# An antibody Fv against the sheet of ribosomal protein bS6

A lone tryptophan sits on the β-sheet of small ribosomal subunit protein bS6 from Dictyoglomus turgidum. The site around it combines hydrophobic strand residues, a few charges and a neighbouring loop.

Target: MRKYEIMCLISPELSEEDFKTLYEGIQQDIQNLGGEVQNVDVWGKRTLAYPVKKFTEGYYVVMNFLFPQTQLPEFERRLKLREKLLRYMITLLEKEE

Starting Fv: VH: QVQLQQSGPRLVRPSQTLSLTCAISGDSITDYIVFGSWIRQSPSRGLEWLGRTQLNGKPSNDYAVSVKSRITVNPDTSRNQFTLQLNSVTPEDTALYYCARGPLGFASFSIILDYWGQGTLVTVSS VL: QSALTQPASVSGSPGQSITISCTGTSSDIGGHDFVSWYQQHPDKAPKVLLYEVSKRPSGVSSRFSGSKSGNTASLTISGLQAEDQADYHCSSDAGIRREVFGGGTKLTVL

Computed backbone of the complex, before any changes:
């Protein structure tokens, strides 16, 4: 298991309740693939410095989690199916010396 | 046009706290995610990123490991400013200190340091 | 020492192309495409030349180009001009919440 961080930009079209449902669904995917969510930092709805898919705002959420590296391709496959997840970035936080 | 103006003392004694202020003019920072960063430059180490704070919305701070125990960066959104406090300074903290600003560039999720202050040479000496 | 490795100096003649390397690890340059390059003339603050490896902000000459392979990023300056004489710094994320810089490269235009 390694430490990761994901930053998500989620469609502003969603209500705050639907936004929460979406990022909780991502947390469930992390858990179902053998990971553990350690922290969720909800930044909320923000104006974007540059438009994304014609949107000038969007919801940001950042999550820190432990995850089996071998399951990353399946996790990303599931992320890409989420139509209202406009962008995401996964960062490996743990460096081997 | 966006401008960053630095202020603060140029001489600080060892063991004291180095405090600098960066004032931003020419752009509103309340409309999108913007970070203020502090970077220092010395002949021996070149450019060294020290830390950053989110300037609008909920505070989010990130610090370099080398200074994490001594550094605080605070936003002051009411004045379009942000500050650096570096505690317990030694002569090794002598450097040219820059503030810089950048929006969260969505295409990259990285911070693009698109505007820099004029620099403040801080000497730590008794 | 700097987190990212750059050559201390490079030189070239007007009109030539030169390349400056920036080498890190899989935890920074090799992890994502968030490499930036900054130009710094004497007694001036750095100015961003490239971000996201190869993207140029508005107003930056197309003579500046960037690339990355594995853990090494490269800045290429084509059609070298006297005004290009400056220090060049690379930077990268070192995780979504941290940034690191290279040690800098002094470019001399002969």
């Amino acid at each position: 298991m390694r430490k990761y961080e994901i930053m998500c930009l989620i469609s502003p079209e969603l209500s705050e309740e639907d936004f929460k449902t979406l990022y909780e669904g991502i947390q469930q995917d992390i858990q179902n693939l053998g990971g553990e969510v350690q922290n969720v930092d909800v930044w909320g709805k923000r104006t974007l410095a540059y438009p994304v898919k014609k949107f000038t705002e969007g919801y940001y959420v950042v999550m820190n989690f432990l995850f089996p590296q071998t399951q990353l391709p399946e996790f990303e496959r599931r992320l890409k199916l989420r139509e209202k997840l406009l962008r995401y970035m996964i960062t490996l936080l743990e460096k081997e010396e | 046009q966006v401008q960053l103006q630095q202020s603060g003392p140029r001489l600080v004694r060892p063991s004291q706290t180095l405090s600098l202020t960066c004032a931003i003019s020419g752009d509103s920072i309340t409309d999108y995610i913007v970070f203020g960063s502090w970077i220092r430059q010395s002949p021996s180490r070149g450019l060294e990123w020290l830390g950053r704070t989110q300037l609008n919305g909920k505070p989010s701070n990130d610090y370099a490991v080398s200074v994490k125990s001594r550094i605080t960066v605070n936003p002051d959104t009411s004045r379009n400013q942000f500050t650096l406090q570096l505690n317990s300074v030694t002569p090794e903290d002598t450097a040219l200190y820059y503030c810089a600003r950048g929006p969260l560039g969505f295409a990259s999720f990285s911070i693009i340091l698109d505007y820099w202050g004029q620099g403040t040479l801080v000497t730590v000496s008794s | 020492q700097s987190a990212l490795t750059q050559p201390a100096s490079v030189s070239g003649s007007p009109g030539q192309s030169i390349t400056i390397s920036c080498t890190g690890t899989s935890s920074d340059i090799g992890g994502h495409d968030f490499v930036s390059w900054y130009q710094q003339h004497p007694d001036k603050a750095p100015k961003v030349l490239l971000y996201e490896v190869s993207k140029r902000p508005s107003g930056v000459s197309s003579r500046f180009s960037g690339s990355k392979s594995g853990n090494t990023a490269s800045l290429t300056i084509s059609g070298l001009q006297a005004e290009d004489q400056a220090d060049y710094h690379c930077s990268s994320d070192a995780g979504i919440r941290r940034e690191v810089f290279g040690g800098g490269t002094k470019l001399t235009v002969l």

All structures here, and all verdicts on binding, are computed rather than measured. Numbering is sequential along each chain; binder residues carry VH or VL, and unprefixed residues belong to the target.

Initially, VH I33 lies against that tryptophan, W43, and VL R97 forms a salt bridge with E5. From CDR-H3, VH L104 meets Y60, VH F106 contacts L9, V52, Y60 and R87, and VH F109 covers M7, R87, Y88 and M89. Each trial mutates the best design so far, the parent.

## CDR-H3 and the surrounding loops

Trial 1 introduces VH D31N/Q54M/F106Y with VL H32Y, and predicted binding stays about the same. VH N31 hydrogen-bonds to T47 and VH M54 settles against W43. However, VH Y106 trades the phenylalanine's contacts for L48, and VL Y32 leaves M89, so gains and losses may cancel.

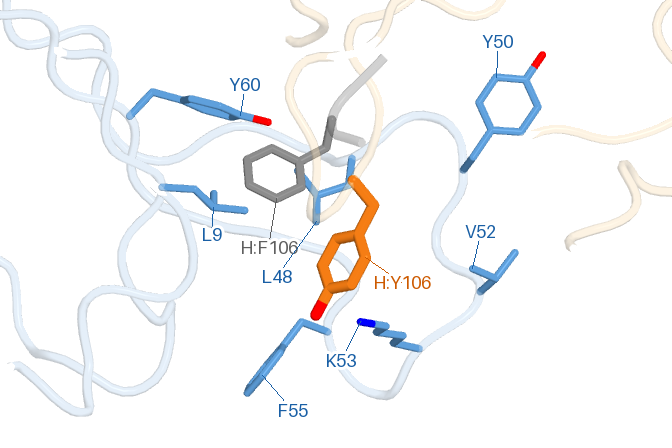
VH F106Y near L9, L48, V52 and Y60, with the old side chain gray, the new one orange and target residues blue. In every panel, a dashed line is a polar contact in that particular model; the discussion ignores those that don't recur across predictions.

Trial 2 applies VH Y32W/L104V/F106W, and computed binding goes down. The variant cannot be placed reliably, so no contacts explain the drop. All three original side chains touch the target, including VH Y32 at T47 and A49.

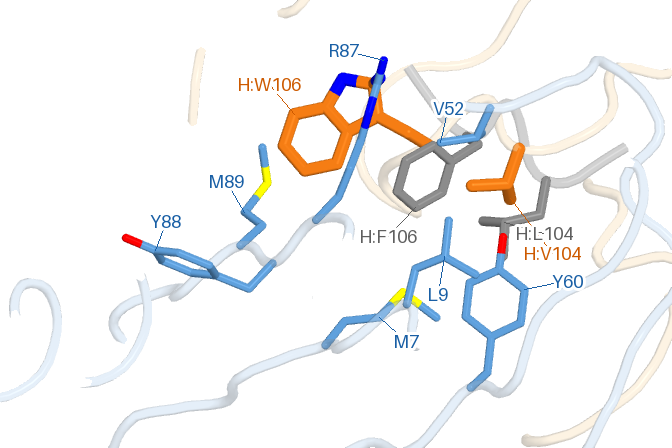
VH F106W and L104V among M7, L9, Y60 and R87.

In trial 3, the VH D31N/S60R/G105L plus VL I96L variant is modelled to bind more favorably than the parent. VH N31 pairs backbones with T47 and makes another hydrogen bond to it, while VH R60 gives E5 a second positive partner. VH L105 reaches Y50, where glycine had no side chain to offer, and VL L96 meets L92. The credit cannot be divided, and all four carry forward.

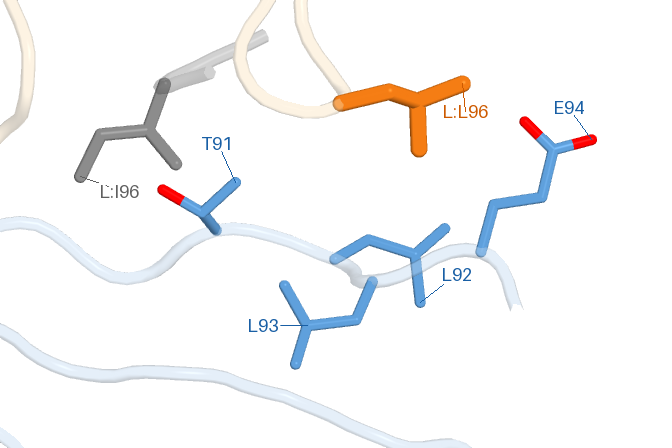
VL I96L beside T91, L92 and L93, with the old binder superposed on the new pose.

Trial 4 introduces VH I33L with VL R97L, and binding is predicted to weaken. VH L33 keeps Y60 but loses W43. VL L97 finds M89 at the price of the E5 salt bridge and contacts with T91 and L93. Either the lost charge pair or the altered packing could be responsible.

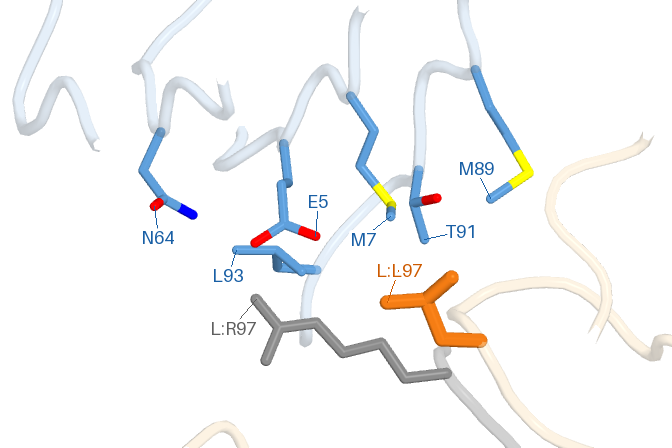
VL R97L near E5, M89, T91 and L93.

With VH N56T/F106L and VL R98L in trial 5, computed binding stays flat. VH F106 only grazes R87 in this parent, whereas the leucine rests against V52 and R87 and makes a backbone hydrogen bond to Y60. The other two new residues make no lasting contact. Gains elsewhere may be offset as VH I33 loses Y60 and VL L96 loses L92, and the parent stays.

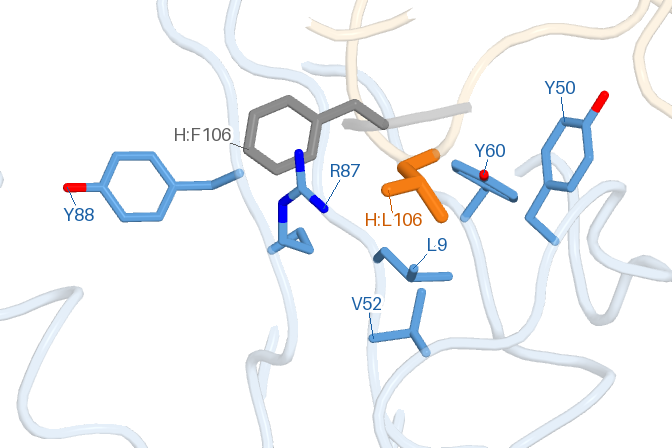
VH F106L near V52, Y60 and R87.

## The strand at T47 and the loop beyond

In trial 6, VH N31W/L105A/S108R with VL Y51K is modelled to bind far less favorably. No dependable structure emerges, so any explanation is tentative. Tryptophan may be too bulky where VH N31 bonds to T47, and alanine probably cannot reach Y50 as VH L105 does.

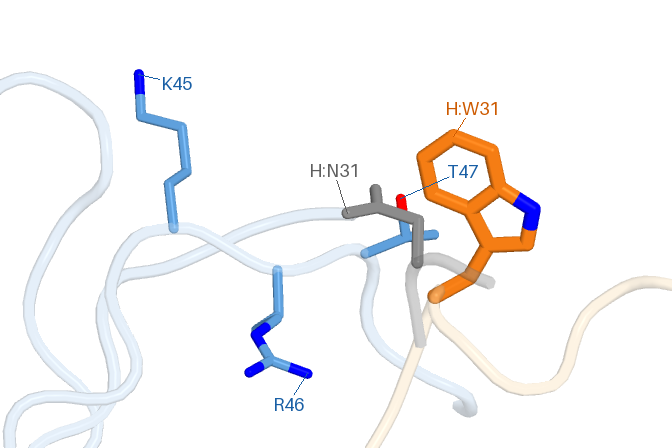
VH N31W alongside K45, R46 and T47.

Trial 7 brings in VH N31D/I33H/A107M with VL H32M, and predicted binding weakens. VH H33 adds R46, VH M107 engages V52 and R87, and VL M32 stays clear of the target. Against those gains, VH D31 keeps only the backbone pairing with T47, and VL L96 loses L92. Added contacts need not mean a better fit.

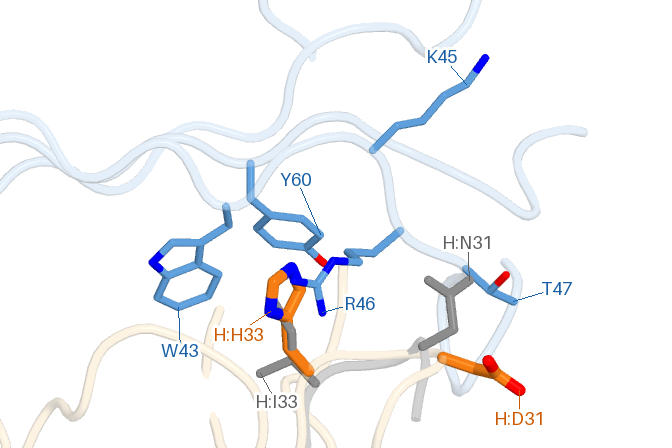
VH I33H and N31D near W43, R46, T47 and Y60.

Trial 8 applies VH K58S/F106Y/A107Q, and computed binding goes up. The short VH S58 hydrogen-bonds to D41, which the lysine hardly touched. VH Y106 lies against L9 and L48, while VH Q107 merely brushes V52 and R87. VH Y32, F109 and I112 also gain contacts, suggesting that the loops seat better together. This becomes the parent.

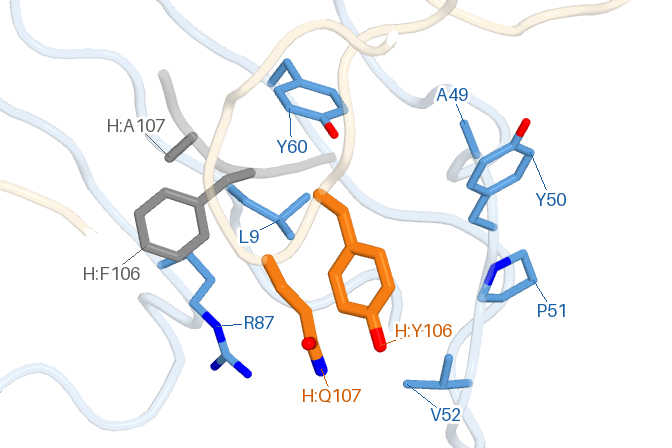
VH F106Y and A107Q near L9, V52, Y60 and R87.

In trial 9, the lone reversion VH Y106F is modelled to bind less favorably. Phenylalanine keeps L9 and L48 and even adds P51 and V52, so packing does not explain the result. The comparison does isolate the tyrosine hydroxyl as useful in this parent.

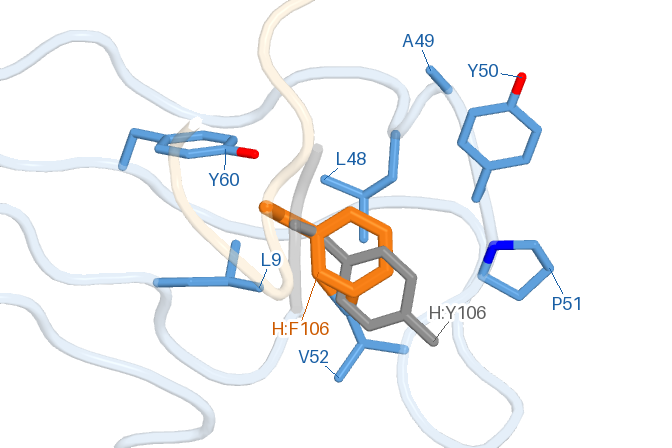
VH Y106F among L9, L48, P51 and V52.

Trial 10 introduces VH N31D/R60S/Y106M, and binding is predicted to weaken sharply. VH D31 loses the asparagine's hydrogen bonds to the K45 and T47 backbones. VH S60 gives up the E5 salt bridge and W43, and VH M106 exchanges L48 for Y60. Aspartate lacks asparagine's side-chain donor, which may matter beside a strand, but three anchors change at once.

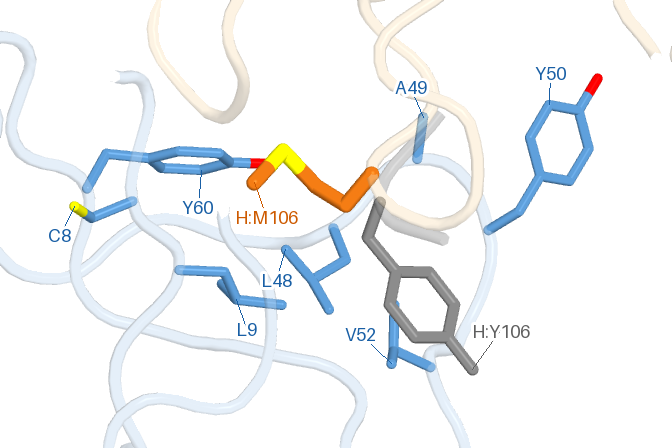
VH Y106M near L9, L48 and Y60.

## The sheet face around W43 and M7

With VH I33L/F109Y and VL Y51S in trial 11, computed binding falls steeply. VH L33 keeps the same partners, but VH Y109 hydrogen-bonds to E5 and leaves L9, R87 and Y88. Its hydroxyl may draw the ring out of a largely hydrophobic seat. VL S51 also loses Y50, and VH Y106 loses L9 and L48.

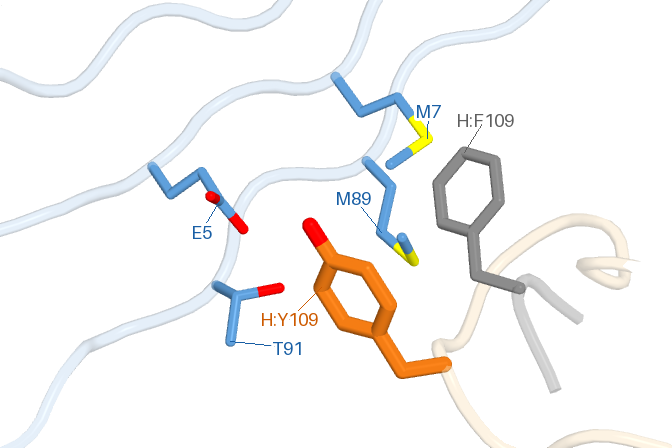
VH F109Y near E5, M7 and M89, with the old binder superposed on the new pose.

In trial 12, VH Q54M alone is modelled to bind more favorably. Both side chains rest on W43, but a flexible, nonpolar thioether plausibly suits the indole better than an amide does. Although VH D114 loses a hydrogen bond to Y50, the mutation carries forward. It was also part of trial 1's neutral set, so a group's result need not describe each member.

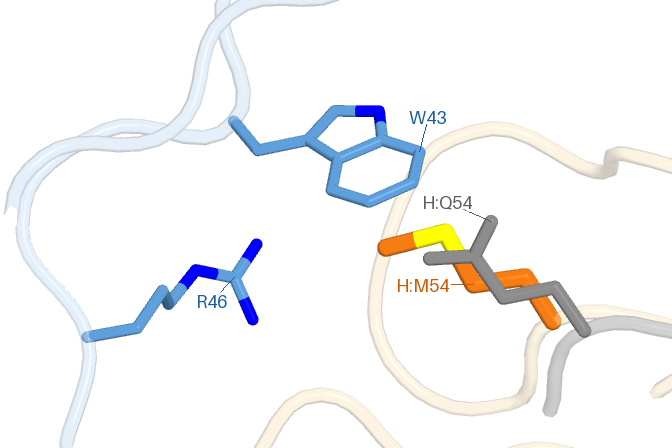
VH Q54M beside W43 and R46.

Trial 13 introduces VH N31E/Q107W, and predicted binding weakens greatly. VH E31 holds T47 but loses K45 and R46. VH W107 takes up R87 and Y88, while VH F109 leaves both, along with M89, and shifts to W43. The tryptophan seems to compete with its neighbour for the same surface.

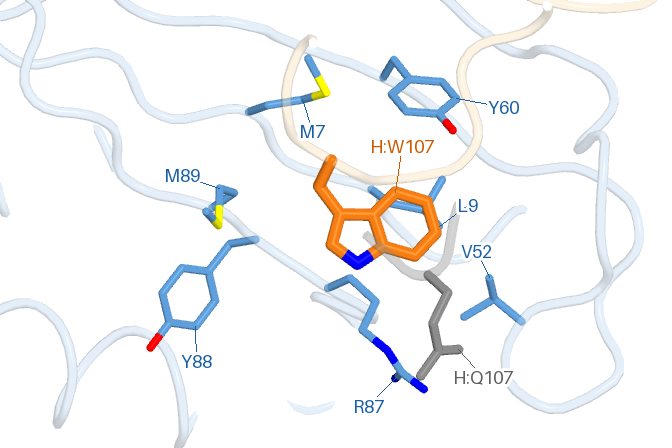
VH Q107W near R87, Y88 and M89, with the old binder superposed on the new pose.

Trial 14 applies VH M54I/F109W with VL L96N/R97K, and computed binding drops a long way. VH I54 still touches W43 and VL K97 still pairs with E5, but VL N96 lets go of L92 and L93. VH W109, like the earlier tyrosine, hydrogen-bonds to E5 and abandons L9, R87 and Y88. Again, a larger ring bearing a donor may favor the displaced position.

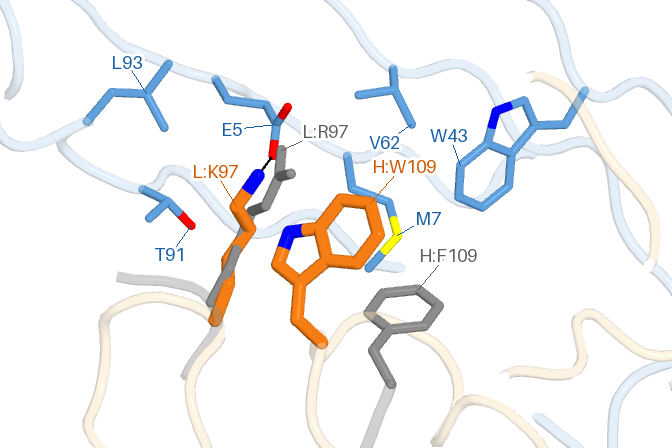
VH F109W and VL R97K near E5, M7, W43 and V62, with the old binder superposed on the new pose.

In trial 15, VH L104T is modelled to bind far less favorably. The shorter, more polar threonine scarcely reaches M7 and Y60, and VH F109 comes away from R87, Y88 and M89. The leucine therefore appears both to cover the sheet and to hold the phenylalanine in place.

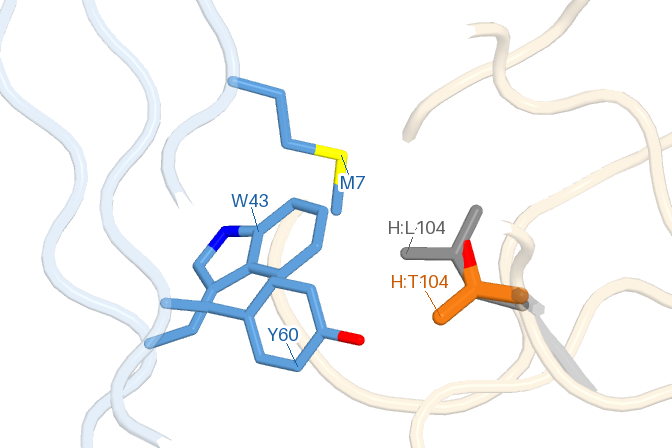
VH L104T near M7, W43 and Y60.

Trial 16 introduces VH F109I, and binding is expected to weaken. Phenylalanine spans M7, L9, Y60, R87, Y88 and M89, whereas isoleucine just grazes M7. Hydrophobicity alone seems insufficient without the reach and flat face of the ring.

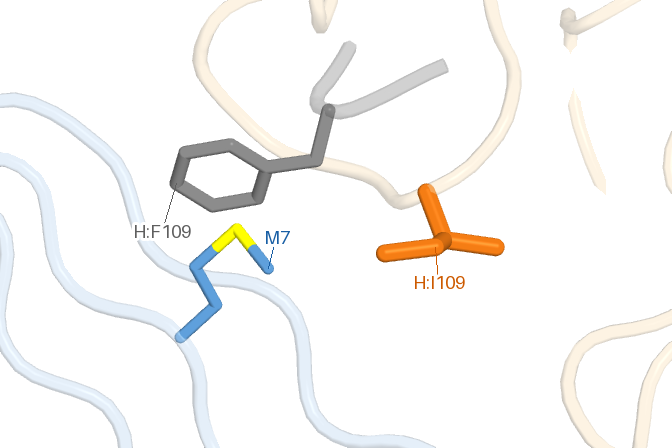
VH F109I beside M7, with the old binder superposed on the new pose.

## The rim from T47 to Y50

With VH D114E and VL R98Y in trial 17, computed binding rises. VH E114 hydrogen-bonds to Y50, plausibly because glutamate reaches one methylene farther. VL Y98 has no stable target contact, though an indirect effect remains possible. VH Y106 also gains a hydrogen bond to the V52 backbone, and VL L96 moves from L92 and L93 to M7. Both mutations are kept.

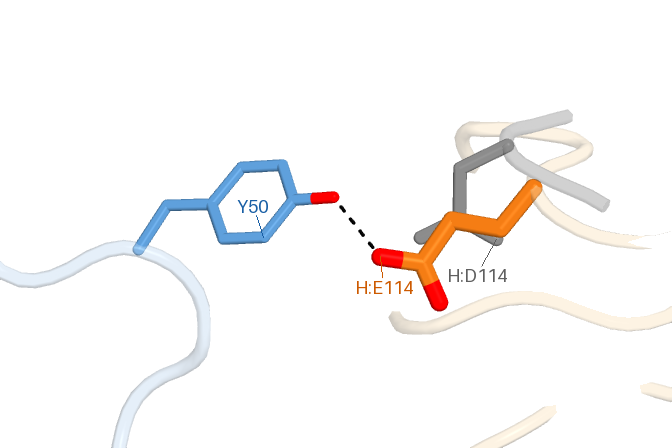
VH D114E beside Y50.

In trial 18, VH Y32R is modelled to bind about as favorably as the parent. Arginine retains T47 but gives up L48 and A49, suggesting that those contacts of the ring are dispensable. The parent keeps its tyrosine.

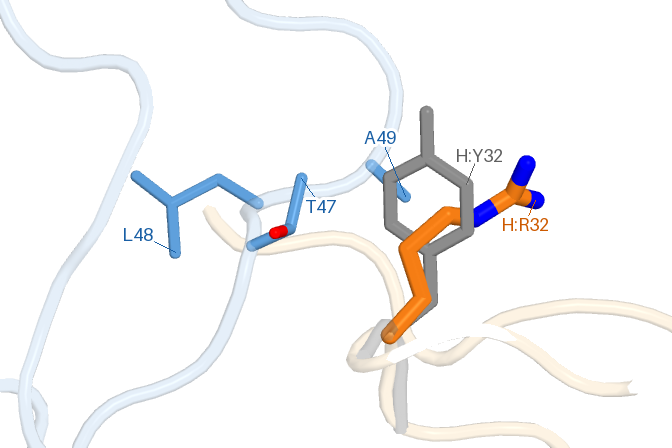
VH Y32R alongside T47, L48 and A49.

## The whole interface

The best design comes from trial 17 and is predicted to bind far better than the start, with a confidently modelled interface. It carries VH D31N/Q54M/K58S/S60R/G105L/F106Y/A107Q/D114E and VL I96L/R98Y.

Final Fv: VH: QVQLQQSGPRLVRPSQTLSLTCAISGDSITNYIVFGSWIRQSPSRGLEWLGRTMLNGSPRNDYAVSVKSRITVNPDTSRNQFTLQLNSVTPEDTALYYCARGPLLYQSFSIILEYWGQGTLVTVSS VL: QSALTQPASVSGSPGQSITISCTGTSSDIGGHDFVSWYQQHPDKAPKVLLYEVSKRPSGVSSRFSGSKSGNTASLTISGLQAEDQADYHCSSDAGLRYEVFGGGTKLTVL

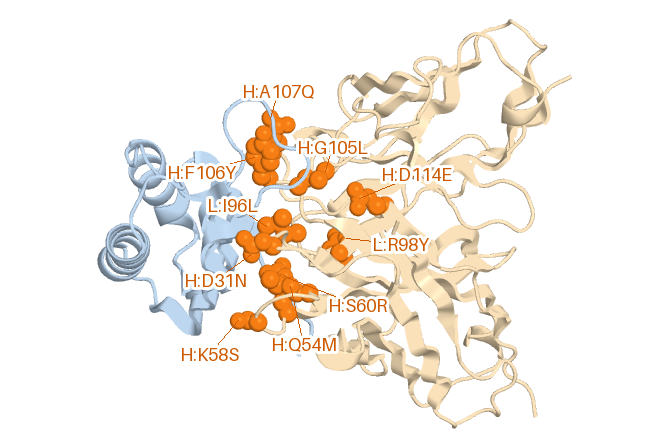
The final complex, with the target pale blue, the binder pale orange and side chains that differ from the start as orange spheres.

The predictions favor a hydrophobic centre, with leucine at VH 104 over M7 and Y60, phenylalanine at VH 109 reaching R87 through M89, and methionine at VH 54 on W43. Beside the L48–V52 loop, they prefer tyrosine to phenylalanine at VH 106. Single mutations support each of these choices.

The evidence for the rim comes from grouped mutations and is less certain. It favors asparagine at VH 31 against K45 and T47, serine at VH 58 for D41, and arginines at VH 60 and VL 97 for E5. Around Y50, it favors leucine at VH 105 and glutamate at VH 114.

The designs predicted to bind worse suggest avoiding acidic residues at VH 31, shorter side chains at VH 104, tryptophan at VH 107, the loss of either E5 salt bridge, and tyrosine, tryptophan or isoleucine in place of VH F109.